# Minibinder mutations against a YadA-like membrane anchor protein

The target is the trimeric autotransporter adhesin YadA-like C-terminal membrane anchor domain-containing protein from Dialister micraerophilus.

Target sequence: MSKLVKGMNFGIAKLDNKINRVRSGAAALAALKPLEFDPEDKWDVAVGYGNYMGANSLALGAFYRPNENTMFSLGGSFGDGENIINVGLSMKVGKGIQRFISKAEMANRIVEQDAEIAQLKAKDAQREAEIKALREKDEQRELQMKEILKKLNMA

Starting binder sequence: SYLEEIAEEAVDFLIEPIKNGEGSTAASYNIRAASAEEAEELIRILRREMRRLMRVVREARESN

Predicted starting complex, target first:
């Protein structure tokens, strides 16, 4: 009886320790988070640490984003006895019908905006010419005024 | 090298939670890479440094 109870208690303690080690590995893997997409640096390497009830694990992961909408992930945990590996694929999905309509709508909006920009540029050019003409007239008036004042003082 | 300096910085960042933490703690550090070759080299270096860190943790726990 007592030998059997001791054997059962030893087994329970070993399972507790194993559970803690597995949980610490899961915590380390859960700490791995990707950065935002960067078109220049598409790879992102991360390290993680997890502790659970004294068990310690480290995790190492890699994220690859070929574009803004796709990410591949690979992670592994290492620590007090147990290794865990995970693999993932994450994708942004668009609204299919709305995306097609949105592309055509965006093309039309670009054409409309280009026309508006051209009109605004033409109006700005016209206003710049008007301002220049007014400044030239003001300069002429200033010179005429100075000439009149000179003639009055010479007299 | 540049990659070795960044990898050492990442491991140094993780040392503080390990030394001070009890209960449940998690931390992470990210490094961007421009190519698969850089990412592979970073992974190689980080695995080496992480093995060193785990030895330090085990020795600290045995001392307590």
């Amino acid at each position: 009886m007592s030998k059997l109870v001791k054997g059962m208690n030893f087994g329970i303690a070993k399972l507790d320790n194993k559970i803690n080690r597995v949980r610490s590995g899961a915590a380390a893997l859960a700490a791995l988070k990707p950065l935002e997409f960067d078109p220049e640096d598409k790879w992102d390497v991360a390290v993680g640490y997890g502790n659970y009830m004294g068990a310690n694990s480290l995790a190492l992961g890699a994220f690859y984003r070929p574009n803004e909408n796709t990410m591949f992930s690979l992670g592994g945990s290492f620590g007090d006895g147990e290794n865990i590996i995970n693999v993932g694929l994450s994708m942004k999905v668009g609204k299919g019908i709305q995306r097609f309509i949105s592309k055509a709508e965006m093309a039309n909006r670009i054409v409309e905006q280009d026309a508006e920009i051209a009109q605004l540029k033409a109006k700005d050019a016209q206003r710049e010419a008007e301002i220049k003409a007014l400044r030239e007239k003001d300069e002429q008036r200033e010179l005429q005024m100075k000439e009149i004042l000179k003639k009055l003082n010479m007299a | 090298s540049y990659l070795e300096e960044i990898a050492e910085e990442a491991v140094d960042f993780l040392i503080e939670p390990i030394k001070n933490g009890e209960g449940s703690t998690a931390a992470s550090y990210n490094i961007r890479a421009a190519s698969a070759e850089e990412a592979e080299e970073l992974i190689r270096i980080l695995r080496r440094e992480m093995r060193r860190l785990m030895r330090v943790v085990r020795e600290a726990r045995e001392s307590n």

All structures and changes in binding described here are computed predictions rather than measurements.

## Tyrosine in place of Ala33

With tyrosine in place of Ala33, in the loop after the binder's strand, the mutant comes out behind the starting design in the prediction. Alanine pairs its backbone with target Trp43, whereas the mutant cannot be placed reliably. A bulky ring may disturb that pairing, and the starting design remains the template.

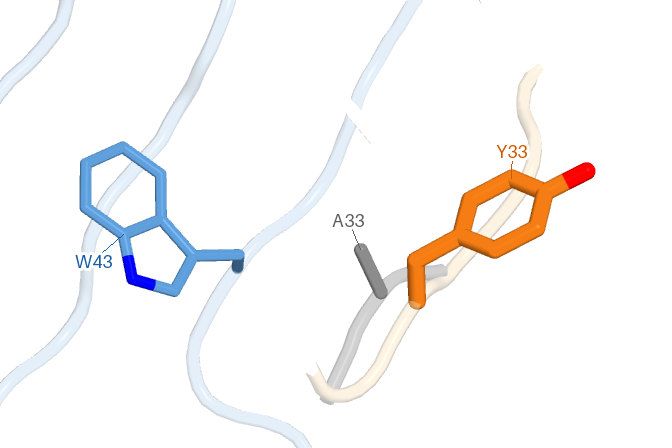
Tyrosine in place of binder Ala33 beside target Trp43, with the old side chain gray, the new one orange and the target blue. Here and below, any dashes link polar atoms that lie close in one sampled model; only those that persist from model to model count as bonds in the text.

## Alanine in place of Ser24, proline in place of Ala36

Alanine in place of loop residue Ser24 and proline in place of Ala36, in the second helix, lower predicted affinity. In the template, the serine grazes target Asn51 and Tyr52, and the alanine rests on target Trp43. No dependable bound structure emerges to show which mutation is responsible.

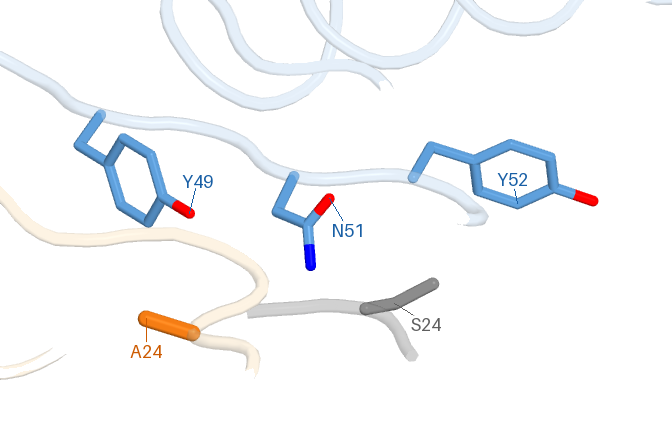
Alanine in place of binder Ser24, overlaid on the template's pose near target Tyr49, Asn51 and Tyr52.

## Threonine in place of Asn30

Threonine in place of Asn30, on the binder's strand, makes the modelled interaction much stronger. Like asparagine, it hydrogen-bonds to the backbone of target Lys33 and touches target Leu35. It trades a hydrogen bond to target Asp44 for packing against the target's Pro34, Asp44 and Ala46.

Nearby, binder Arg32 gains salt bridges to target Asp38 and Asp44, and binder Ala33 settles against target Trp43. Threonine's branched side chain favors strands and may steady this whole stretch. This mutant becomes the template.

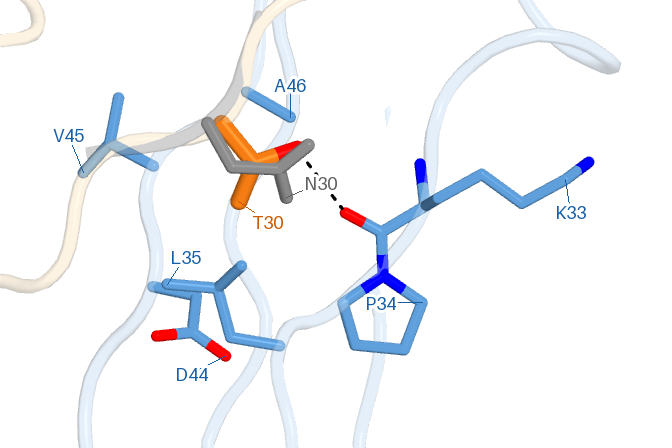
Threonine in place of binder Asn30, among target Lys33, Pro34, Leu35, Asp44 and Ala46.

## Tyrosine in place of Thr30, valine in place of Arg47

With tyrosine in place of Thr30 and valine in place of second-helix Arg47, predicted affinity falls sharply. The model finds no convincing placement. Tyrosine is probably too large for threonine's niche, though shortening the arginine, which lies against target Leu60, may also matter.

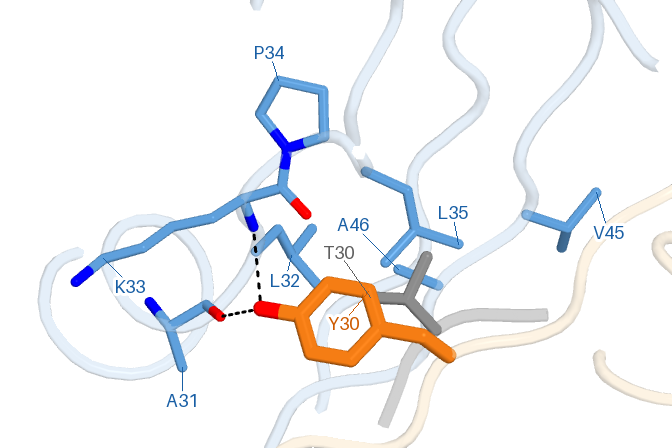
Tyrosine in place of binder Thr30, near target Lys33, Pro34, Leu35 and Ala46.

## Aspartate in place of Ala33, valine in place of Ala39

A mutant with aspartate in place of Ala33 and valine in place of second-helix Ala39 is far less likely to bind, by the model. Valine adds contact with target Val45, but binder positions 33 and 36 lose their hold on target Trp43, including the backbone pairing. The aspartate also sits near target Asp41, suggesting charge repulsion.

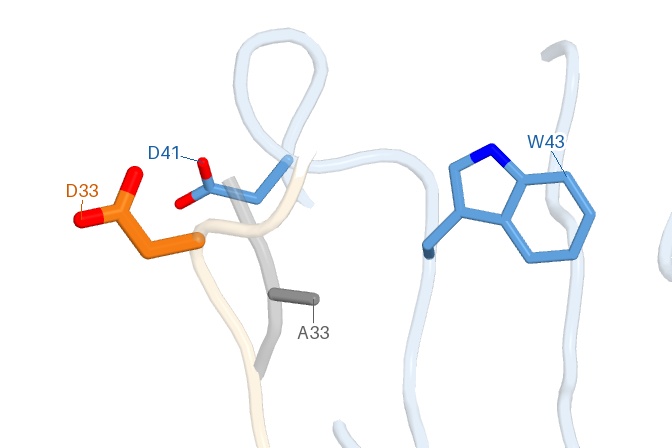
Aspartate in place of binder Ala33, with target Asp41 and Trp43.

## Valine in place of Pro17, glycine in place of Ser28, proline in place of Ala36

Together, valine in place of Pro17, glycine in place of Ser28 and proline in place of Ala36 raise predicted affinity. Valine, in the first helix, packs against target Tyr49, which the old proline only brushed. Glycine gives up the strand serine's hydrogen bond to target Ala31, while the new proline keeps contact with target Trp43.

Binder Ser24 now engages target Tyr52 and Met53, and binder Ala26 meets target Ala27, so the strand may seat better. The contributions cannot be separated, and all three mutations enter the template.

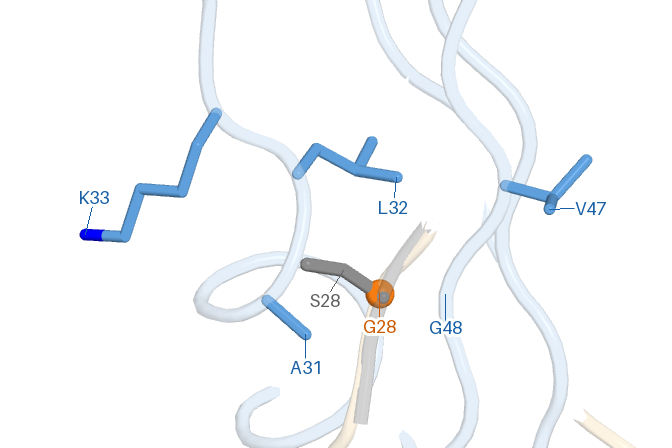
Glycine in place of binder Ser28, near target Ala31, Val47 and Gly48.

## Asparagine in place of Ser24, proline in place of Ala33

Asparagine in place of Ser24 and proline in place of Ala33 leave the mutant far behind in the prediction, with no trustworthy pose. Proline lacks an amide hydrogen and could break the backbone pairing with target Trp43. Serine's contacts with target Tyr52 and Met53 may suffer too.

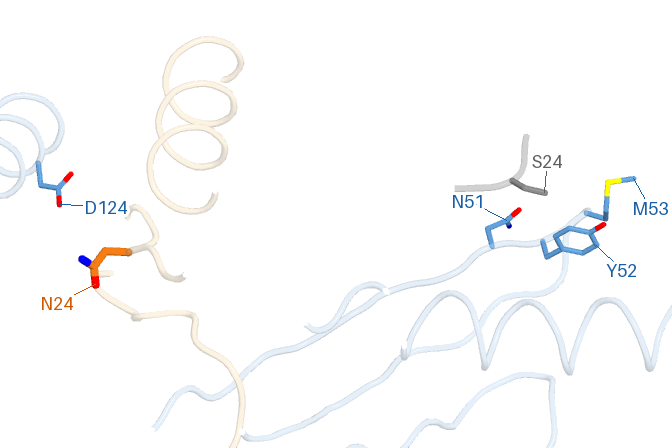
Asparagine in place of binder Ser24, overlaid on the template's pose near target Asn51, Tyr52 and Met53.

## Serine in place of Ala26, asparagine in place of Val57

With serine in place of Ala26 and asparagine in place of Val57, predicted affinity is essentially unchanged. The strand serine preserves contact with target Ala27, while the second-helix asparagine only skims target Asn56, where valine packed. Both sites seem tolerant, and the template stays as it is.

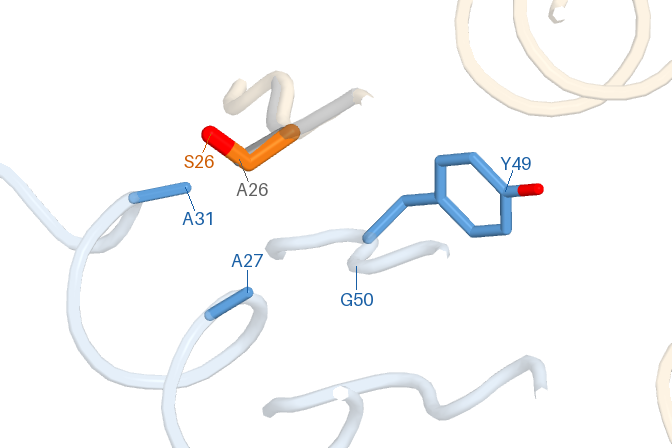
Serine in place of binder Ala26, with target Ala27, Ala31, Tyr49 and Gly50.

## Leucine in place of Ala33

Leucine in place of Ala33 makes the modelled interaction much weaker. Backbone pairing with target Trp43 survives, but the side chain leaves that ring for target Val45. Farther away, binder Met54 loses target Asn56, and binder Arg58 loses its hydrogen bond to target Gly79. The larger residue may shift the second helix in this template.

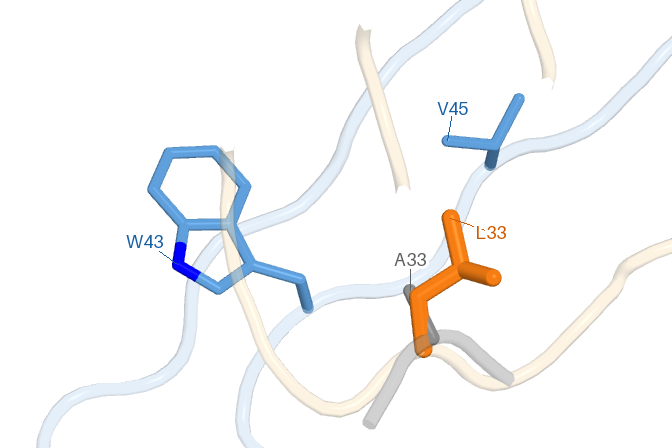
Leucine in place of binder Ala33, beside target Trp43 and Val45.

## Leucine in place of Ala27

With leucine in place of the binder's strand residue Ala27, predicted affinity falls. Leucine keeps the backbone pairing with target Tyr49 and adds packing there, but binder Val17 loses that same partner, as though the two compete for it. Binder Met54 and Arg58 also lose target Gly79.

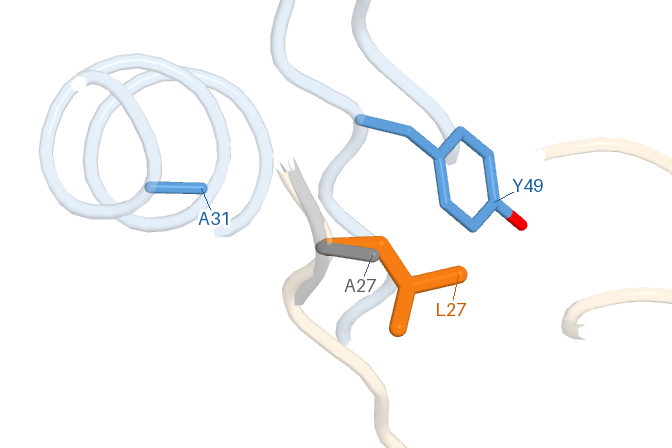
Leucine in place of binder Ala27, with target Ala31 and Tyr49.

## Histidine in place of Tyr29

Histidine in place of Tyr29 makes the design far less likely to bind, by the model, and leaves its placement uncertain. This mid-strand tyrosine pairs with target Val47 through its backbone, which histidine could also do, so the contacts do not explain the loss.

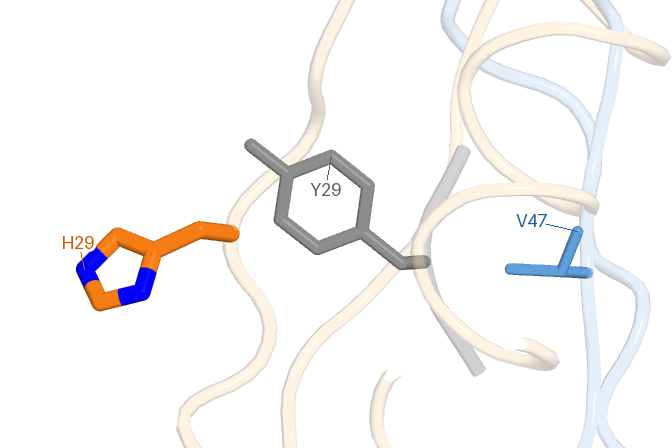
Histidine in place of binder Tyr29, overlaid on the template's pose beside target Val47.

## Alanine in place of Gly21, serine in place of Ala34

The mutant with alanine in place of Gly21 and serine in place of Ala34, both in loops, comes out ahead in the prediction. The new alanine lightly touches target Tyr49 and Asn51, where glycine had no lasting contact, and position 34 stays at the fringe of target Asp41. Binder Met50 gains target Leu60, while binder Ser24 loses its hydrogen bond to target Met53.

These small shifts give no clear cause, though replacing glycine may stiffen its loop. Both mutations join the template.

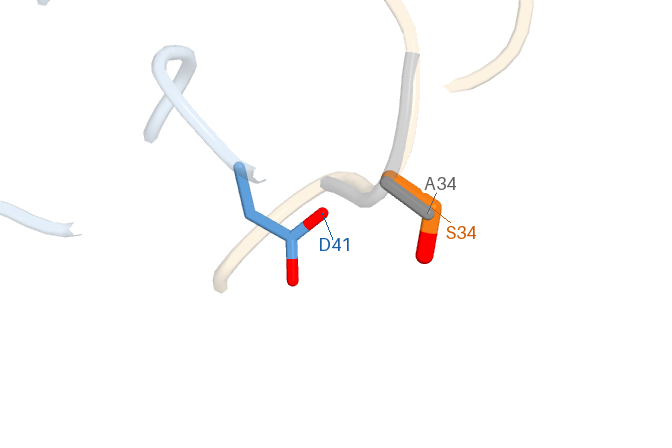
Serine in place of binder Ala34, near target Asp41.

## Leucine in place of Ala33, lysine in place of Arg61

Leucine in place of Ala33, now with lysine in place of second-helix Arg61, leaves the modelled interaction about level. Leucine again packs against target Val45, and lysine exchanges a salt bridge with target Asp80 for a hydrogen bond to the backbone of target Gly54. Binder Leu14, Ala21 and Ser34 gain contacts with target Leu58, Tyr49 and Asp41, respectively.

Either the revised loops or the lysine may offset leucine's earlier cost. Neither mutation is kept.

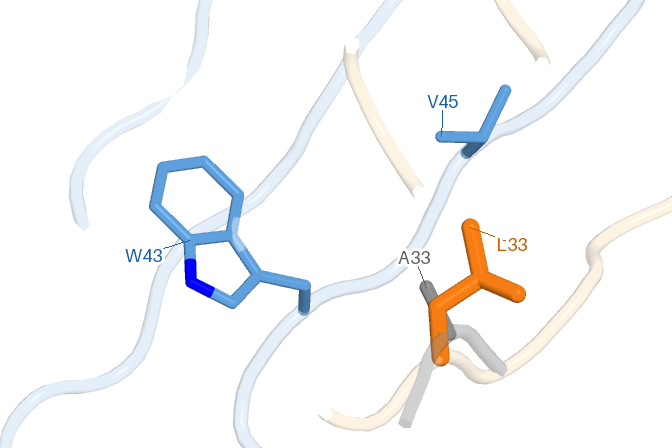
Leucine in place of binder Ala33, with target Trp43 and Val45.

## Methionine in place of Val11, lysine in place of Arg51

With methionine in place of Val11 and lysine in place of Arg51, predicted affinity holds roughly steady. Position 11, in the first helix, has no stable target contact either way. In the second helix, lysine lies against target Phe78 as arginine did, probably through its similar hydrocarbon stem. The template is retained.

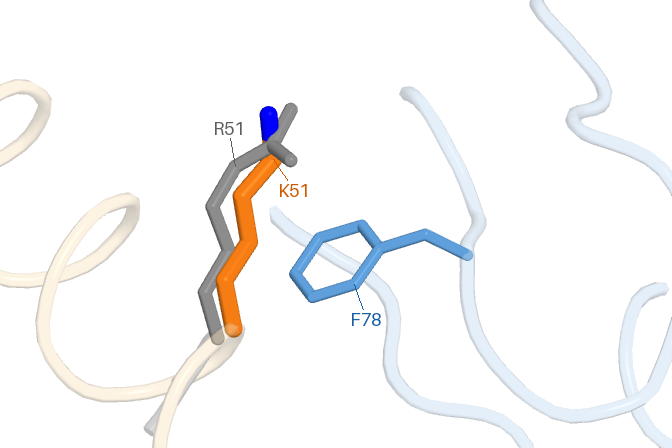
Lysine in place of binder Arg51, beside target Phe78.

## Tryptophan in place of Leu14, isoleucine in place of Thr30

Tryptophan in place of first-helix Leu14 and isoleucine in place of Thr30 weaken the modelled interaction greatly. Tryptophan keeps target Val47 and reaches target Leu58 and Gly48, but binder Met50 loses its contact with that valine. Isoleucine, lacking a hydroxyl, forfeits the hydrogen bond to target Lys33, and packing against target Asp44 and Ala46 also disappears. Either mutation could account for the drop.

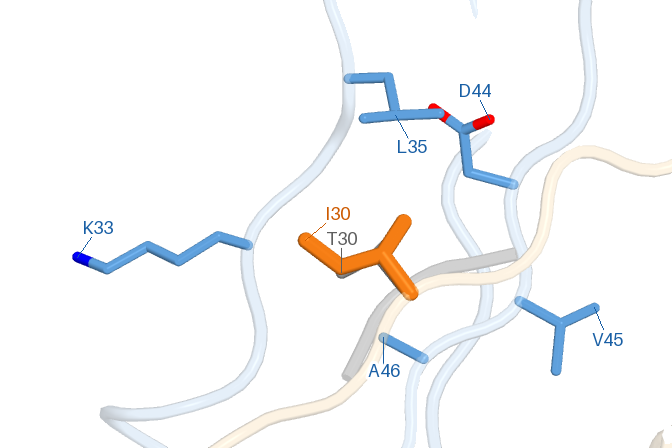
Isoleucine in place of binder Thr30, with target Lys33, Leu35, Asp44 and Ala46.

## Threonine in place of Leu14, asparagine in place of Gly28, aspartate in place of Thr30

With threonine in place of Leu14, asparagine in place of Gly28 and aspartate in place of Thr30, predicted affinity falls steeply. The new threonine scarcely reaches target Val47. Asparagine and aspartate hydrogen-bond to the backbones of target Lys33 and Leu35, respectively, but aspartate puts negative charge beside target Asp44, and binder Gly23 loses its bond to target Asn51. Repulsion and poorer packing plausibly outweigh the new bonds.

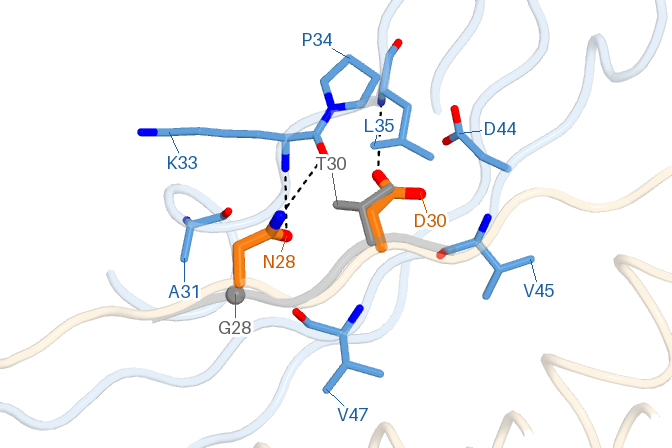
Aspartate in place of binder Thr30 and asparagine in place of binder Gly28, near target Ala31, Lys33, Leu35 and Asp44.

## The final design and what the target wants

The best design has threonine in place of Asn30, valine in place of Pro17, glycine in place of Ser28, proline in place of Ala36, alanine in place of Gly21 and serine in place of Ala34. It comes out far ahead of the start in the prediction, with a confidently modelled interface.

Final binder sequence: SYLEEIAEEAVDFLIEVIKNAEGSTAAGYTIRASSPEEAEELIRILRREMRRLMRVVREARESN

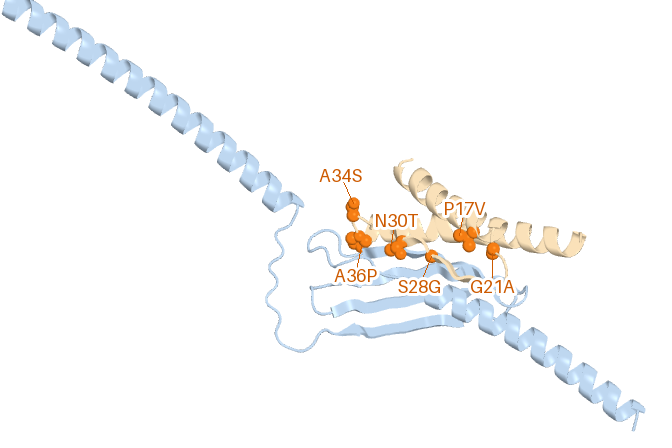
The final complex, with the target pale blue, the binder pale orange and side chains that differ from the start as orange spheres.

The predictions favor a binder whose residues 25, 27, 29, 31 and 33 pair backbones with the target strand from Asn51 back to Trp43. The clearest side-chain preference is binder Thr30, which combines compact packing with a hydrogen-bonding hydroxyl. Close by, binder Arg32 supplies positive charge for target Asp38 and Asp44. Alanine at binder positions 27 and 33 and tyrosine at 29 are worth keeping.

Hydrophobic helix residues complete the modelled interface. Binder Leu14, Val17 and Ile18 cover target Val47 and Tyr49, and binder Pro36 and Ala39 meet target Trp43. Binder Ile43, Leu46, Met50, Leu53 and Met54 cover the patch around target Val45, Leu58, Leu60 and Phe78.

The predictions argue against acidic residues facing target Asp41 or Asp44, larger residues at binder position 30 and proline at 33, although each was tried only alongside other mutations. Bulk at binder positions 27 and 33 is also risky, since a contact gained locally can come with losses elsewhere.